A tryptophan just short of the C-terminus stood out in the binding site of this target, a DinB-like domain-containing protein from Chloroflexota. The site also took in a helical face and a glycine-rich loop, and the starting design, an 89-residue minibinder, met it with strands and loops. All the structures and outcomes here came from computation, so they are plausible predictions that no experiment has verified.

Target sequence: MNTFLQQHGEVYHETQVMREQLMDILSDSDLAFTPGGSNPTLGEICKEMGEVEYAYIGSLKLLKMDWSYRNPEAGLAGSVAQLKAWYSKLDEQLKVTMEGLTDEDLTKMIDRGWSLPVATQLHIYREALLIYAGKIAVYVKTMGKTMPPQMQSWIG

Starting binder sequence: SRSRRLRLYLRIKRLARRFEDDLFFAPFGDNYFTFITSNPHNSIIVIEYDDDKFLALVAVRGNRGFFKADSEDELFSSLRKTLKELLSS

Backbone model:
Amino acid sequence: MNTFLQQHGEVYHETQVMREQLMDILSDSDLAFTPGGSNPTLGEICKEMGEVEYAYIGSLKLLKMDWSYRNPEAGLAGSVAQLKAWYSKLDEQLKVTMEGLTDEDLTKMIDRGWSLPVATQLHIYREALLIYAGKIAVYVKTMGKTMPPQMQSWIG
Amino acid sequence: SRSRRLRLYLRIKRLARRFEDDLFFAPFGDNYFTFITSNPHNSIIVIEYDDDKFLALVAVRGNRGFFKADSEDELFSSLRKTLKELLSS
Repeated sequence: MNTFLQQHGEVYHETQVMREQLMDILSDSDLAFTPGGSNPTLGEICKEMGEVEYAYIGSLKLLKMDWSYRNPEAGLAGSVAQLKAWYSKLDEQLKVTMEGLTDEDLTKMIDRGWSLPVATQLHIYREALLIYAGKIAVYVKTMGKTMPPQMQSWIG
Repeated sequence: SRSRRLRLYLRIKRLARRFEDDLFFAPFGDNYFTFITSNPHNSIIVIEYDDDKFLALVAVRGNRGFFKADSEDELFSSLRKTLKELLSS
């Protein structure tokens, strides 16, 4: 187990669980919700979250950030079941990738327009999860739904 | 629009600095302003959902406030009141 996982693995897992718990309380019709204006639907946010995770997984392997991936699966942003299945695959891929990193790998540099260590890239992905959790918490409150447990504990 | 967005960001950022002992994470989006500490029990989250209309969620050490605002002035009046109430509880 590398030093990143030894030091940060628990908080990383606690951050990741918010999306899992969200999927457990949503229906497909909830994914169509938007507060209005130019804001995306909840389903579009959920699709984007998976595309972001895919990009981060790739960057850990290739040491280069590529934002071009879009999941072509029809109906994905409207289906809790499809999102859950995809997230399960992504989370397993991320877990295996992170567990395979040596302490030497953590110091290697990733090109994302600026160069930064793999360890820093892992922190930035967790920060991205917090950003999404904040936006989603406002959607869930606006919809009048009960906040999932981890989101309730941390954000509200 | 860009200067208005920057003004909104800076005003919310000033309120977020009231958490003097906490780190703030301040991502940018087109209609979205999030200030969450690295320990996310403290946060200010604002979404603009229509022209000059807002949804806001504020958290301070497990206490939460959620409101709508129909103008920038109402947004900041309500943010200030909510923060004061949550910090005093």

Each design was made by mutating the binder in the running best, beginning with this starting sequence.

## Position 36

When the mutation of isoleucine 36 to valine was introduced, the predicted complex was weaker. In the first strand, Ile36 had grazed target Leu130 and Gly134, whereas the shorter valine reached only Leu130. Binder Phe28 gained a contact with target Tyr132, but the lost reach apparently mattered more. Isoleucine stayed.

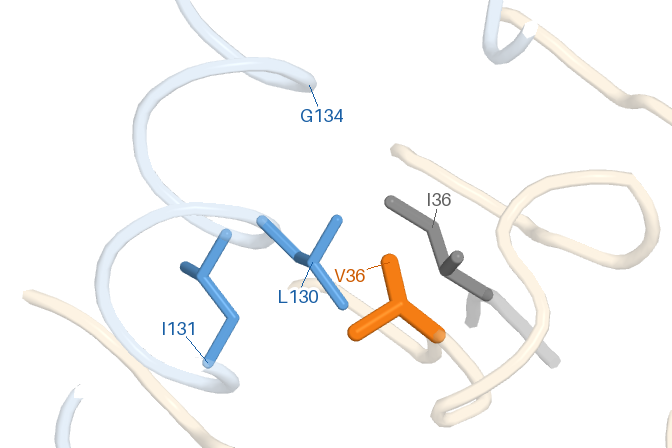
Isoleucine 36 to valine beside target Leu130, Ile131 and Gly134, with the old side chain gray, the new one orange and target residues blue. These views use one predicted model apiece and draw its polar contacts as dashes; a bond that most other predictions lack is treated as absent in the text.

## Positions 45 and 64

When isoleucine 45 to methionine and arginine 64 to phenylalanine were modeled together, the complex was greatly destabilized, and the binder could not be placed reliably. Ile45, in the second strand, had rested on target Gly134 and Val138. Arg64, in the fourth, had hydrogen-bonded to the backbone of target Gln152 and Ser153, which phenylalanine cannot do. Neither mutation could be blamed alone, and both were dropped.

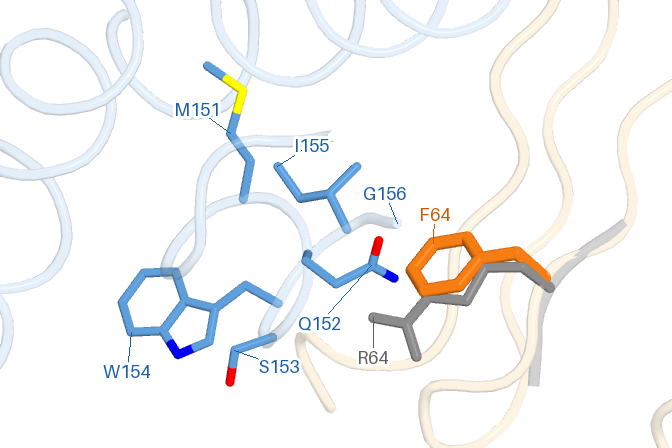
Arginine 64 to phenylalanine, laid onto the earlier pose, near target Met151 through Gly156.

## Position 57

Versus the running best, leucine 57 to tryptophan was predicted to bind far worse. Leu57, in the third strand, had fitted against target Ala137 and Val138, while the variant had no dependable binding arrangement. The large indole ring probably lacked room, so leucine remained.

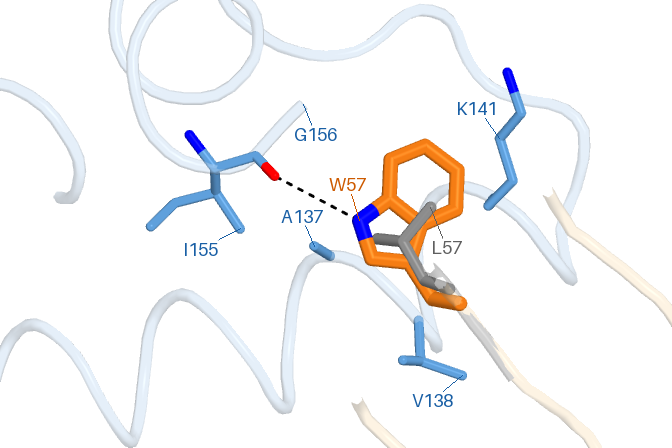
Leucine 57 to tryptophan among target Ala137, Val138, Lys141, Ile155 and Gly156.

## Position 32

The sequence containing tyrosine 32 to arginine was predicted to bind much more loosely and was set aside. From the first strand, Tyr32 had lain against target Gly134 and Lys135 and hydrogen-bonded to the backbone of Ile131 and Lys135. Arginine left the binder's position uncertain, perhaps because it replaced a flat ring with a positive charge beside that lysine.

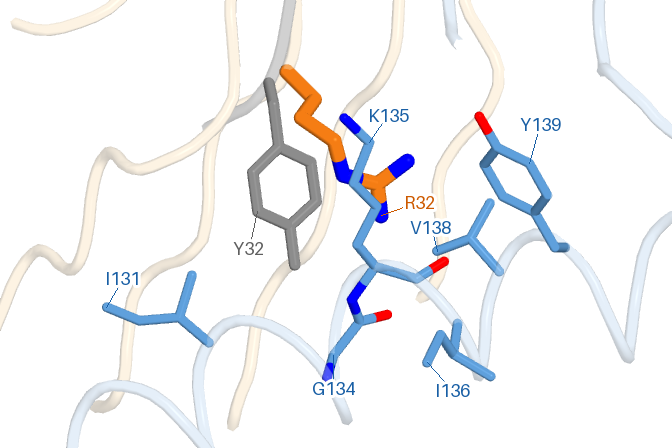
Tyrosine 32 to arginine, laid onto the earlier pose, near target Ile131, Gly134, Lys135 and Val138.

## Positions 25 and 43

When phenylalanine 25 to leucine and serine 43 to glutamine were introduced, the computed complex was weaker. The loop residue Phe25 had covered target Glu127 and Ile131, but leucine made no lasting contact. In the second strand, Ser43 had skimmed target Ile155, and glutamine added only a faint touch on Gly134. Losing the ring was a plausible cause, though untested alone. Neither mutation was kept.

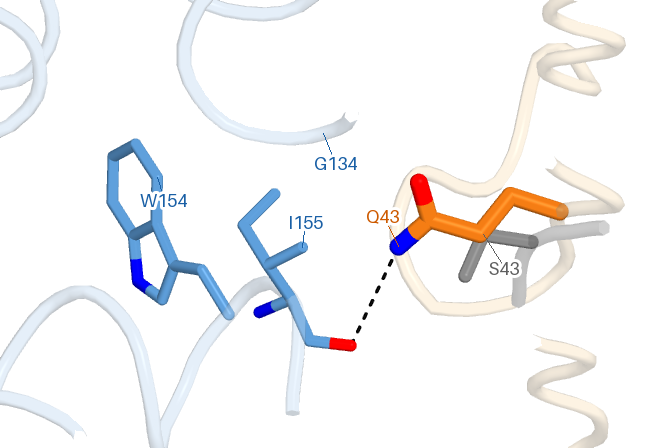
Serine 43 to glutamine near target Gly134, Trp154 and Ile155.

## Position 48

When glutamate 48 to isoleucine was modeled, the complex was stabilized, and this became the running best. Both residues made the same hydrogen bond from their backbone to target Asn39, so the contacts did not explain the gain. Isoleucine generally suits a strand better than glutamate does, and may have steadied the second strand here.

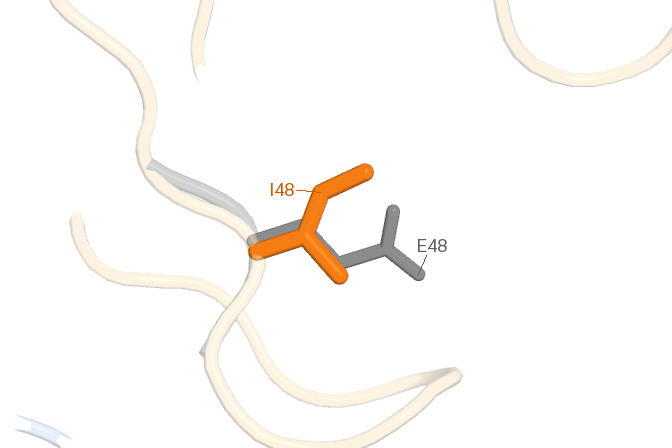
Glutamate 48 to isoleucine, with no target residue close enough to be drawn.

## Positions 34 and 44

Versus the running best, threonine 34 to alanine with isoleucine 44 to leucine was predicted to bind better, and both were carried forward. In the first strand, alanine settled against target Ile131, which threonine had only brushed. In the second, leucine reached target Trp154, where isoleucine had made no stable contact.

The whole binder shifted, bringing its Ile36 onto target Ile131 and its Val46 onto target Gly134 and Lys135, while its loops gave up contacts with target Arg126, Glu127 and Leu130. Closer nonpolar packing by the strands seemed the likely benefit, but this design could not divide the credit.

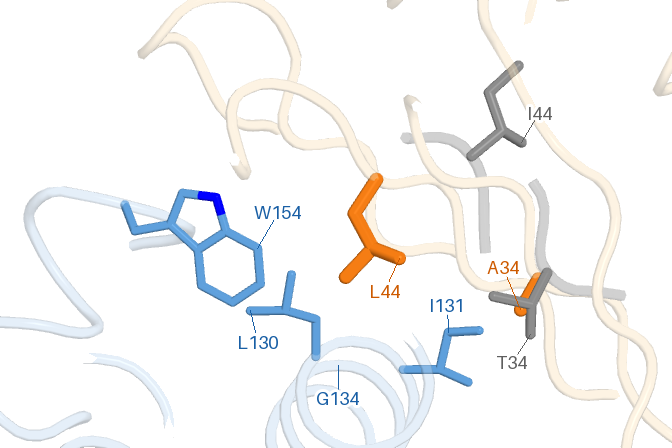
Isoleucine 44 to leucine and threonine 34 to alanine, with the old binder laid onto the new pose, near target Leu130, Ile131, Gly134 and Trp154.

## Position 64

The sequence containing arginine 64 to phenylalanine, now without a second mutation, was predicted to bind more loosely. Arginine had touched target Ile155 and Gly156 and hydrogen-bonded to the backbone of Gln152. The ring lay against target Lys141, Met147 and Gly156 instead, and binder Leu44 moved from target Trp154 to Ile155. Nonpolar contact apparently could not replace a polar partner for the target's tail, and arginine stayed.

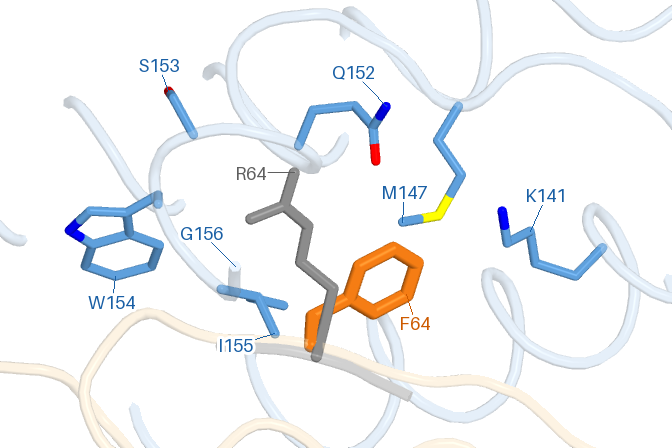
Arginine 64 to phenylalanine near target Lys141, Met147, Gln152, Ile155 and Gly156.

## Positions 44 and 46

When leucine 44 to phenylalanine and valine 46 to aspartate were introduced, the predicted complex was far weaker, with no trustworthy placement of the binder. Leu44 had met target Trp154, and Val46 had covered target Gly134, Lys135 and Val138. Burying a carboxylate there would be costly, although the bulkier ring could also have interfered. Both were discarded.

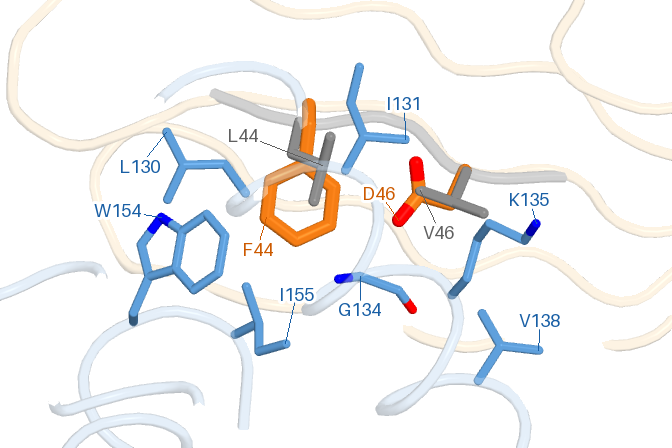
Valine 46 to aspartate and leucine 44 to phenylalanine, laid onto the earlier pose, near target Gly134, Lys135, Val138 and Trp154.

## Position 66

When phenylalanine 66 to arginine was modeled, the complex was strongly destabilized and its geometry became unreliable. Phe66, in the fourth strand, had leaned on target Val138 and Lys141. As at position 32, the mutation traded an aromatic ring for a positive charge next to a target lysine, probably a poor match. Phenylalanine was retained.

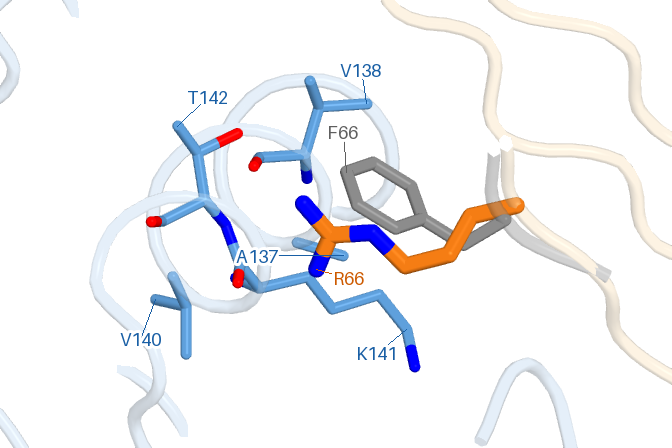
Phenylalanine 66 to arginine, laid onto the earlier pose, near target Ala137, Val138, Lys141 and Thr142.

## Position 34

Versus the running best, alanine 34 back to threonine was predicted to bind worse. Both residues touched target Ile131, but with threonine, binder Ile36 lost that same partner and binder Phe66 lost target Val138, despite new loop contacts. This reversal isolated a benefit of alanine, whose small size probably let the sheet sit closer. Alanine stayed.

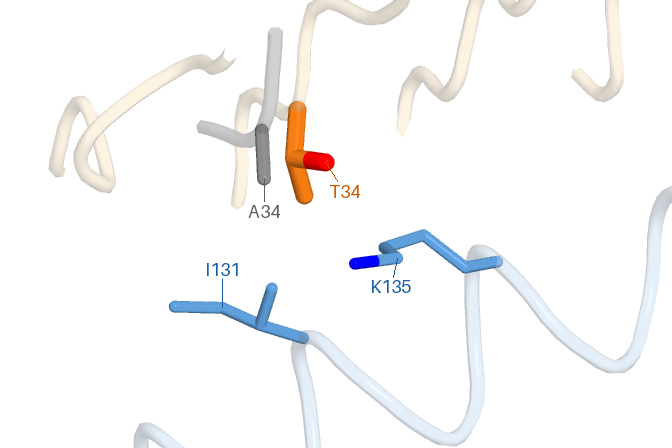
Alanine 34 to threonine beside target Ile131 and Lys135.

## Position 28

The sequence containing phenylalanine 28 to tyrosine was predicted to bind with about the same tightness and was not adopted. The loop residue Phe28 had touched target Ile131, while tyrosine held no consistent contact, suggesting that this interaction contributed little.

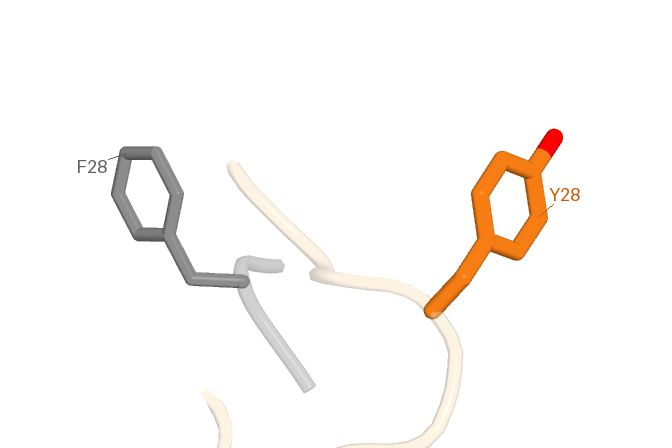
Phenylalanine 28 to tyrosine, with the old binder laid onto the new pose and no target residue close enough to be drawn.

## Position 38

When serine 38 to aspartate was introduced, the computed complex was essentially no different. Either loop residue only grazed target Glu127, perhaps too lightly for the like charges to matter. The running best kept serine.

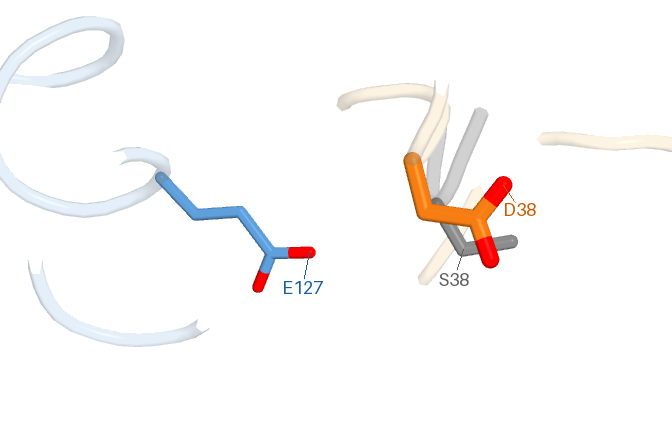
Serine 38 to aspartate near target Glu127.

## Position 64 again

When arginine 64 to asparagine was modeled, the complex was stabilized, giving a new running best. Asparagine kept the contact with target Ile155 and hydrogen-bonded to the backbone of Gly156, where arginine had bonded to Gln152. Binder Tyr32 also gained packing against target Ile131. A short, neutral amide may have suited the tail by offering the hydrogen bonding that phenylalanine lacked without arginine's length and flexibility.

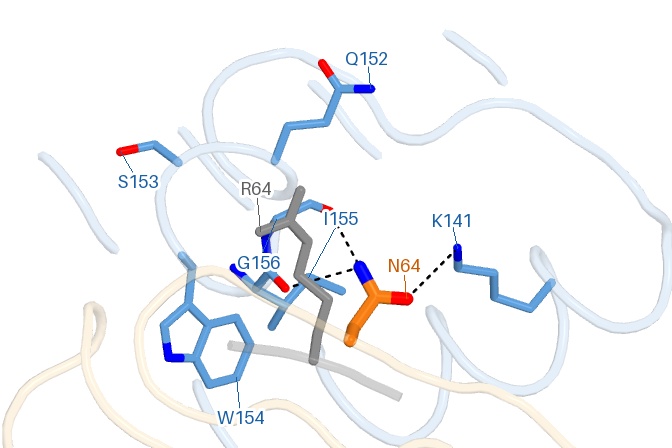
Arginine 64 to asparagine near target Lys141 and Gln152 through Gly156.

## Position 57 again

Versus the running best, leucine 57 to methionine was predicted to bind worse and was dropped. Leucine had rested on target Ala137, and methionine extended to Lys141 and Ile155 as well. The added contacts did not explain the loss, but together with the tryptophan result, it suggested that this position preferred leucine's compact shape.

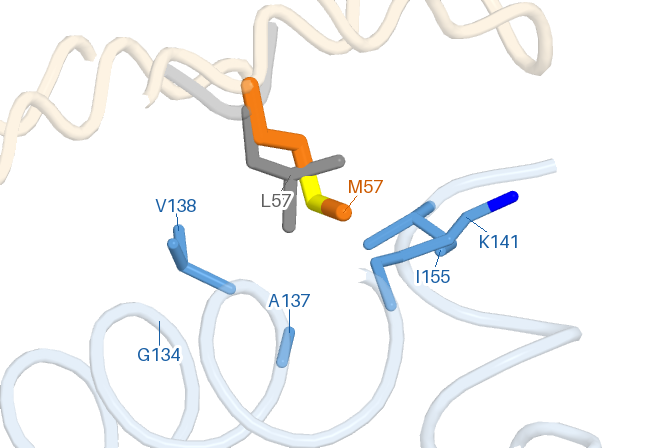
Leucine 57 to methionine among target Gly134, Ala137, Val138, Lys141 and Ile155.

## Position 22

The sequence containing aspartate 22 to asparagine was predicted to bind about as tightly as before, and aspartate remained. Neither loop residue engaged the target steadily. Contacts changed elsewhere, including loss of the bond from binder Asn64 to target Gly156, which cautioned against resting too much on any single hydrogen bond.

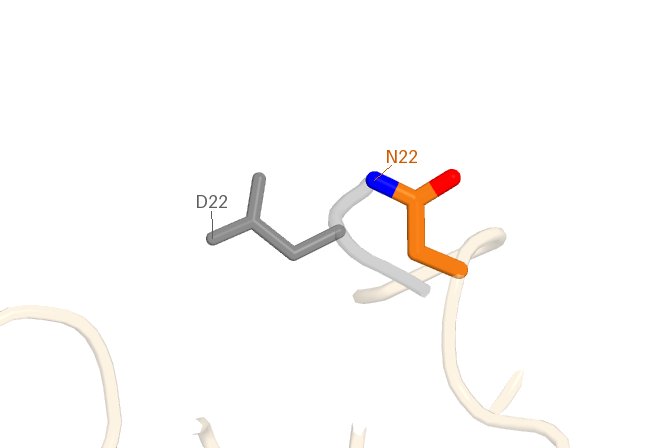
Aspartate 22 to asparagine, with no target residue close enough to be drawn.

## Position 59

When alanine 59 to glycine was introduced, the predicted complex was about as tight as before, so alanine stayed. Removing this third-strand methyl group reduced the contact with target Ile155 to a light touch. Binder Leu57 gained a contact with target Lys141, possibly compensating.

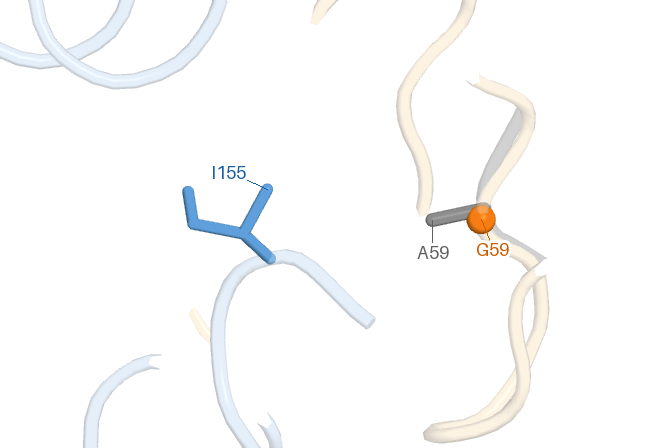
Alanine 59 to glycine beside target Ile155.

## What the predictions favored

The overall best design combined threonine 34 to alanine, isoleucine 44 to leucine, glutamate 48 to isoleucine and arginine 64 to asparagine. It was predicted to bind far better than the start, with a confidently modeled interface.

Final binder sequence: SRSRRLRLYLRIKRLARRFEDDLFFAPFGDNYFAFITSNPHNSLIVIIYDDDKFLALVAVRGNNGFFKADSEDELFSSLRKTLKELLSS

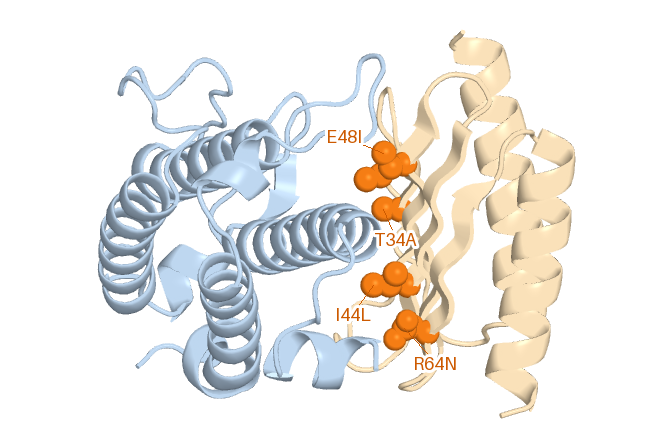
The whole final complex, with the target pale blue, the binder pale orange and side chains that differ from the start as orange spheres.

The predictions favored a largely nonpolar sheet laid across the target's helical face. At its center, binder Val46 covered target Gly134 and Val138, and binder Ile48 had come to lie on target Lys135, Val138 and Tyr139. Binder Leu55 and Leu57 continued this surface over target Thr142 and Ala137. Aromatic rings at binder positions 32 and 66 suited target Lys135 and Lys141, while a small alanine at 34 and an isoleucine at 36 suited the region around target Ile131 and Leu130.

At the target's tail, the models favored a short polar side chain at binder position 64, beside target Ile155 and Gly156. Binder Leu44 met target Trp154, though its contribution was never isolated. Hydrogen bonds to target Ser38, Asn39 and Arg126 lined the edges, and binder positions 22, 28, 38 and 59 tolerated the changes tried.

The predictions argued against arginine in place of either aromatic ring, longer or bulkier residues at 57, phenylalanine at 64, threonine at 34, valine at 36 and, less certainly, a charge at 46. Throughout, they favored side chains that matched the local shape and polarity over those that merely reached more of the target.